Target sequence, from Streptomyces alpha-ketoglutarate decarboxylase (possibly a single domain): MKGYNVKGGRVVFDIGDSAAELVSATPAAGWQMQVWTQPTWIRVTFTQDGHEVSVFCTWNGHPPMVQFDER

Starting nanobody (VHH) sequence: EVQLVESGGGLVQPGGSLRLSCAASGFTDGDHLMSWVRQAPGKGLEWVATIFRRGILTYYVDSVKGRFTISRDNAKKSLYLQMNSLRAEDTAVYYCARPEENVFSANGNMPFAHRGQGTLVTVSS

The site lies on the target's β-strands, mainly E21 to A25 and Q32 to Q38. The nanobody's CDR3 runs along the second stretch, making backbone hydrogen bonds, while its CDR2 reaches both. Numbering is sequential along each chain and follows no antibody scheme.

All structures and effects described here are predicted, with no binding measurements behind them. Each candidate is made from, and compared with, the parent sequence, meaning the best design so far.

What does L57V do in CDR2?

Result: Predicted binding is weaker. Binder L57 rests against target L22, whereas the valine candidate has no reliable placement. Valine is also hydrophobic, but it is shorter and may not reach as well.

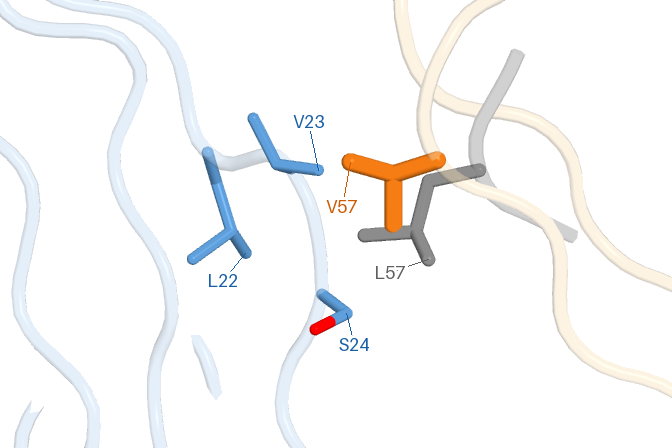
L57V, with the old side chain in gray, the new one in orange and target L22, V23 and S24 in blue. These views use one predicted model apiece and draw its polar contacts as dashes; only those that persist from model to model count as bonds in the text.

How does R53T, in the same loop, fare?

Result: The modelled interface deteriorates. Binder R53 forms a salt bridge with target E21 and a hydrogen bond to the backbone of target Q38. With threonine the binding geometry is uncertain, perhaps because a short, branched side chain fills this space poorly.

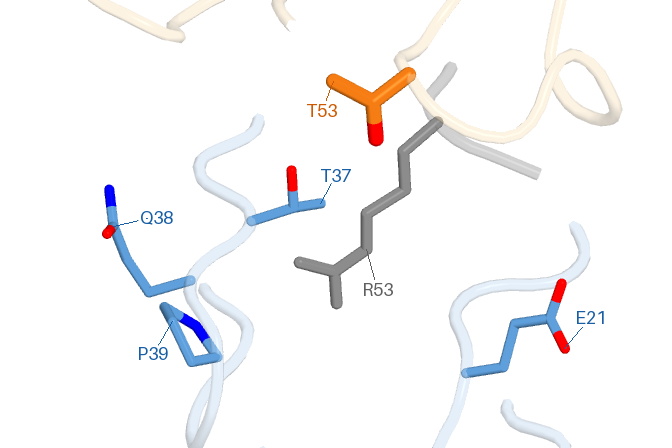
R53T beside target E21, T37, Q38 and P39.

What follows from R54N/S105L, which alters both CDR2 and CDR3?

Result: The modelled interaction gets weaker. In the parent sequence, R54 lies against target E21 and S105 hydrogen-bonds to target Q34. The mutations remove a positive charge and a hydroxyl, and no dependable complex emerges. Either could be responsible.

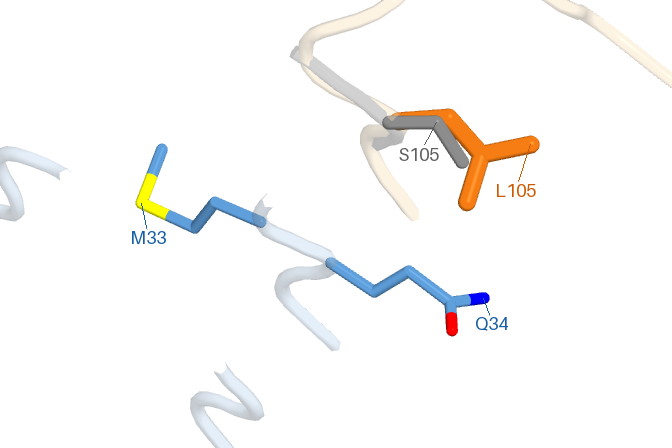
S105L with target M33 and Q34.

And if the mutations are L57I/E101G?

Result: This candidate's predicted binding is weaker. Beforehand, binder L57 touches target L22, and the backbone of binder E101 hydrogen-bonds to target Q38. The new arrangement is too uncertain to read, and this pair alone cannot separate the effect of a reshaped side chain from that of a deleted one.

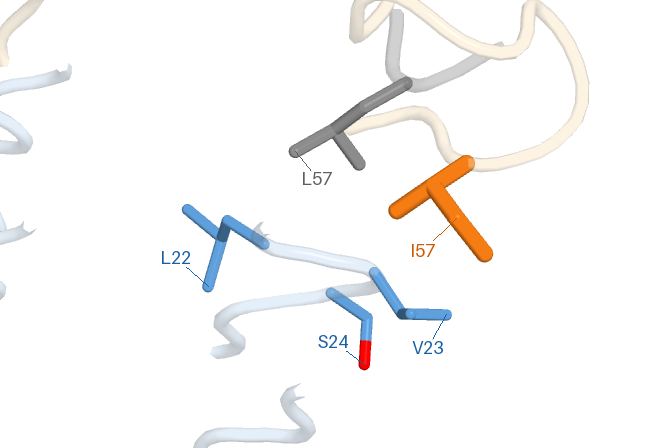
L57I near target L22, V23 and S24.

What happens with R53H?

Result: Predicted binding is about the same, and the parent sequence stays. Histidine gives up arginine's bonds to target E21 and Q38 and only grazes target T37. Elsewhere, binder N107 gains hydrogen bonds to target W31 and Q32, as well as packing against the latter, which may compensate. The salt bridge thus appears dispensable, so its loss alone is unlikely to explain R53T.

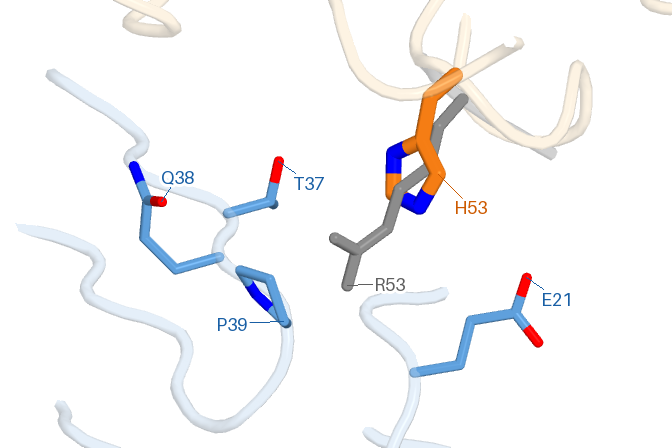
R53H alongside target E21, T37, Q38 and P39.

How does an aromatic ring, introduced by L57F, compare with leucine?

Result: The modelled interface deteriorates. Leucine's contact with target L22 gives way to a complex that cannot be placed with confidence. Since both smaller and larger hydrophobic residues fall short, shape probably matters at binder position 57.

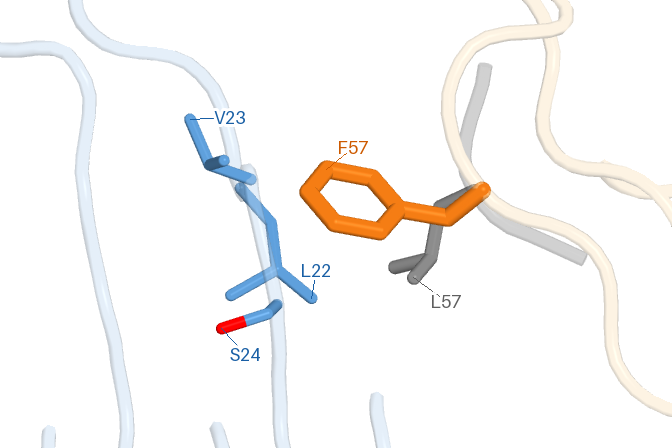
L57F laid onto the parent sequence's pose, with target L22, V23 and S24.

What is the effect of V103G in CDR3?

Result: Predicted binding becomes weaker. Binder V103 sits against target W36, while the glycine candidate finds no clear position. Removing the side chain probably costs hydrophobic contact with the tryptophan and may loosen the loop.

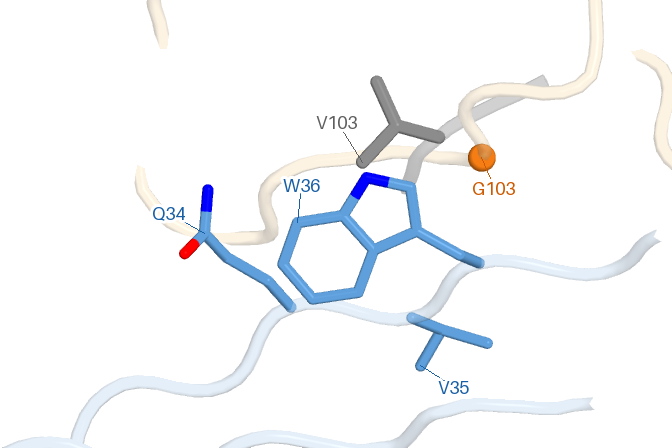
V103G with target Q34, V35 and W36.

What about the adjacent mutations E101Y/N102D?

Result: Together they make the modelled interaction weaker. Binder E101 bonds through its backbone to target Q38, and binder N102 hydrogen-bonds to the backbone and side chain of target T37. The new contacts are unresolved. Aspartate lacks asparagine's hydrogen-bond donor, but the bulky tyrosine could equally be at fault.

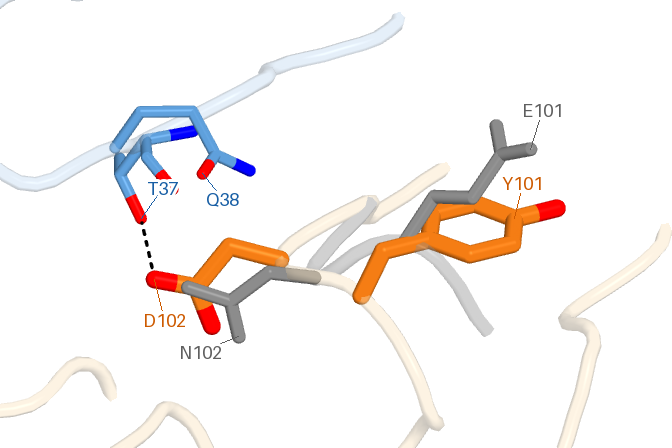
E101Y/N102D next to target T37 and Q38.

What does E101G do on its own?

Result: Predicted binding is stronger, and this candidate becomes the parent sequence. The hydrogen bond to target Q38 survives, since it needs no binder side chain. Binder N102 gains a backbone hydrogen bond to target T37, while binder R53 loses its bond to target Q38. Glycine's flexibility may let the loop settle against the strand. In hindsight, L57I is the likely liability in L57I/E101G.

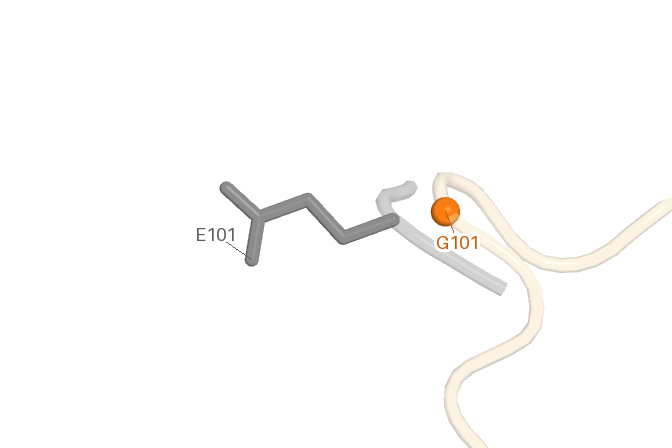
E101G, with no target residue close enough to be drawn.

How does another glycine next door, N102G, turn out?

Result: The modelled interface deteriorates sharply. Binder N102 nestles against target T37 and hydrogen-bonds to it through the main chain. Glycine could in principle keep those bonds, yet no trustworthy pose is found. Asparagine's side chain may help hold the backbone in place, and consecutive glycines may be too mobile.

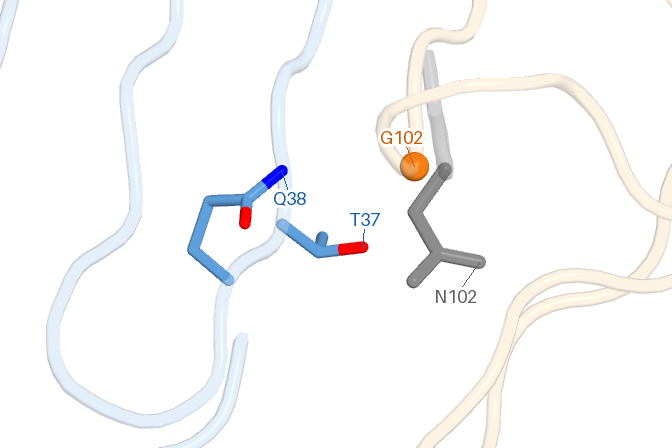
N102G beside target T37 and Q38.

What comes of D29F/V103Y, which puts aromatic residues in CDR1 and CDR3?

Result: The modelled interaction gets stronger, and both mutations are carried forward. Where binder V103 touches target W36, Y103 covers target Q34 as well. Binder L33 gains contact with target T37, and binder S105 loses its hydrogen bond to target Q34. Binder position 29 has no lasting target contact before or after. The broader tyrosine surface is a plausible explanation, but neither mutation is tested alone.

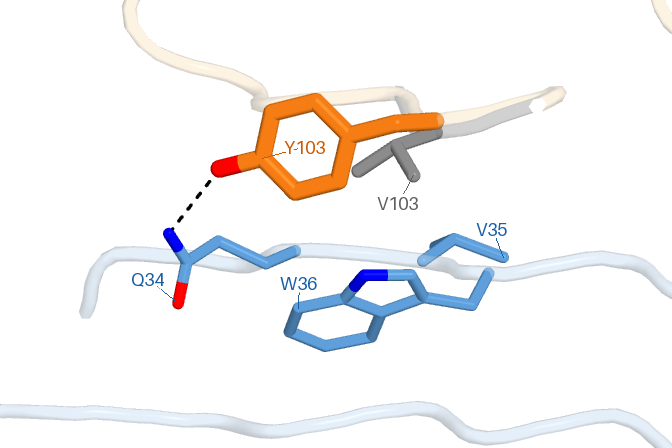
V103Y with target Q34, V35 and W36.

Where does R53K/G101L lead?

Result: Predicted binding is far weaker. The parent sequence has a salt bridge from R53 to target E21 and a backbone hydrogen bond from G101 to target Q38; the candidate has no well-defined fit. Lysine keeps the charge with a different reach, and leucine restricts a backbone that glycine leaves free. Their shares of the loss are unknown.

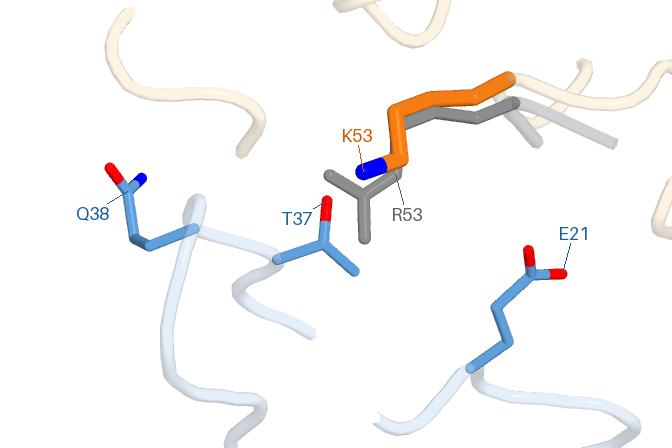
R53K near target E21, T37 and Q38.

What does P111K, later in CDR3, do?

Result: The modelled interface improves, so K111 joins the parent sequence. Neither proline nor lysine touches the target consistently, and the contacts do not explain the gain. An indirect effect on loop shape or charge is possible.

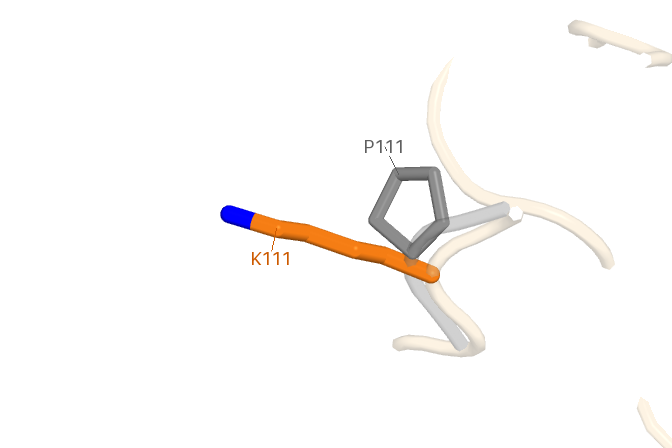
P111K, with no target residue near enough to show.

How does the nanobody respond to L57F/F104N?

Result: Its modelled interaction gets much weaker. Binder L57 lies against target L22 and S24, while binder F104 covers target M33 and V35 and pairs with the latter's backbone. No credible placement remains afterward. L57F is already unfavorable alone in an earlier parent sequence, and trading a hydrophobic ring for a small amide may add to the cost.

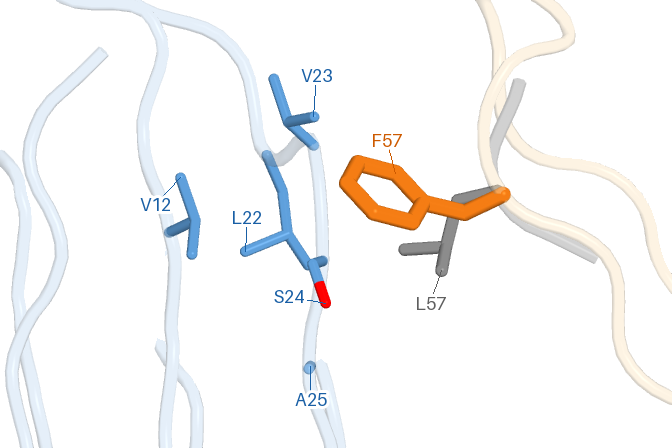
L57F overlaid on the parent sequence's pose, with target V12 and L22 to A25.

What does serine do in place of asparagine, in N102S?

Result: Predicted binding is weaker. Binder S102 keeps the backbone-to-backbone pairing with target T37 but lacks asparagine's other hydrogen bonds to that residue, including the one from its side chain. Together with N102G, this suggests that the amide's length and bonding pattern matter.

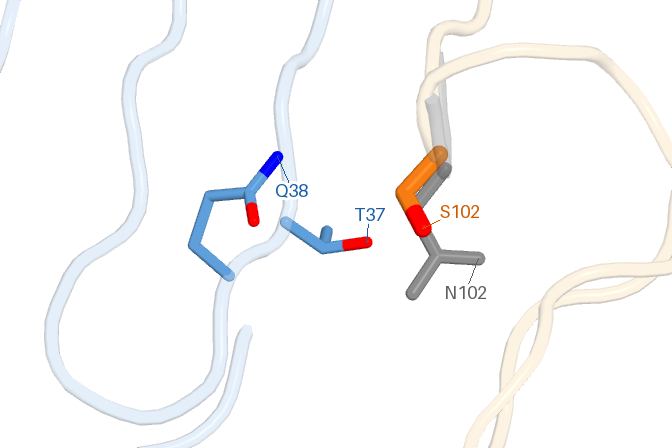
N102S with target T37 and Q38.

How does G101Q, which adds an uncharged polar side chain, fare?

Result: The modelled interface deteriorates. The binder's backbone hydrogen bond to target Q38 persists, so the contacts offer no explanation. Both glutamine and glutamate trail glycine, which points to backbone freedom or small size more than to charge.

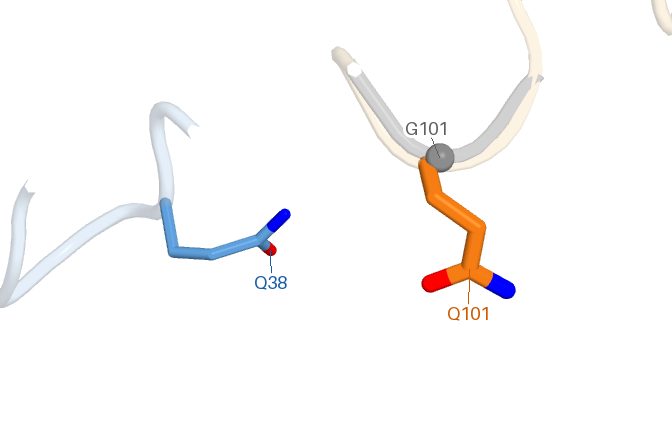
G101Q beside target Q38.

The best design overall carries D29F/E101G/V103Y/P111K. Its predicted binding is far stronger than that of the starting nanobody, and its interface is modelled with confidence.

Its sequence: EVQLVESGGGLVQPGGSLRLSCAASGFTFGDHLMSWVRQAPGKGLEWVATIFRRGILTYYVDSVKGRFTISRDNAKKSLYLQMNSLRAEDTAVYYCARPEGNYFSANGNMKFAHRGQGTLVTVSS

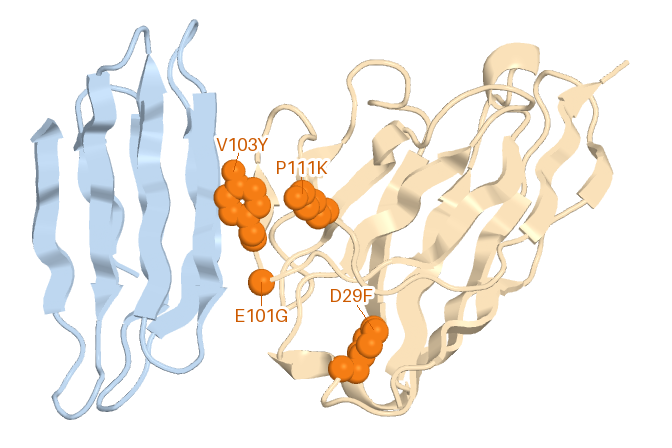
The whole final complex, with the target in pale blue, the binder in pale orange and side chains that differ from the start as orange spheres.

Against this target, the predictions favor a CDR3 whose backbone pairs with the strand from target M33 to Q38, through binder G101, N102, F104 and A106. They prefer glycine at binder position 101 and asparagine at 102, facing target T37. Aromatic side chains follow, with Y103 over target Q34 and W36, and F104 over target M33 and V35, although neither ring's contribution is isolated. Away from the contacts, lysine is preferred to proline at binder position 111, while the value of binder F29 remains open.

In CDR2, the predictions favor leucine at position 57, against target L22 and S24. Binder R53 pairs with target E21, though histidine does about as well in the starting design, and binder R54 forms a salt bridge with target D14. Binder F52 lies on target V35 and T37, and binder Y59 meets target A25 and M33, but neither is varied.

The predictions argue against β-branched or aromatic replacements for binder L57, threonine at 53, long side chains at 101, smaller residues at 102 and glycine at 103.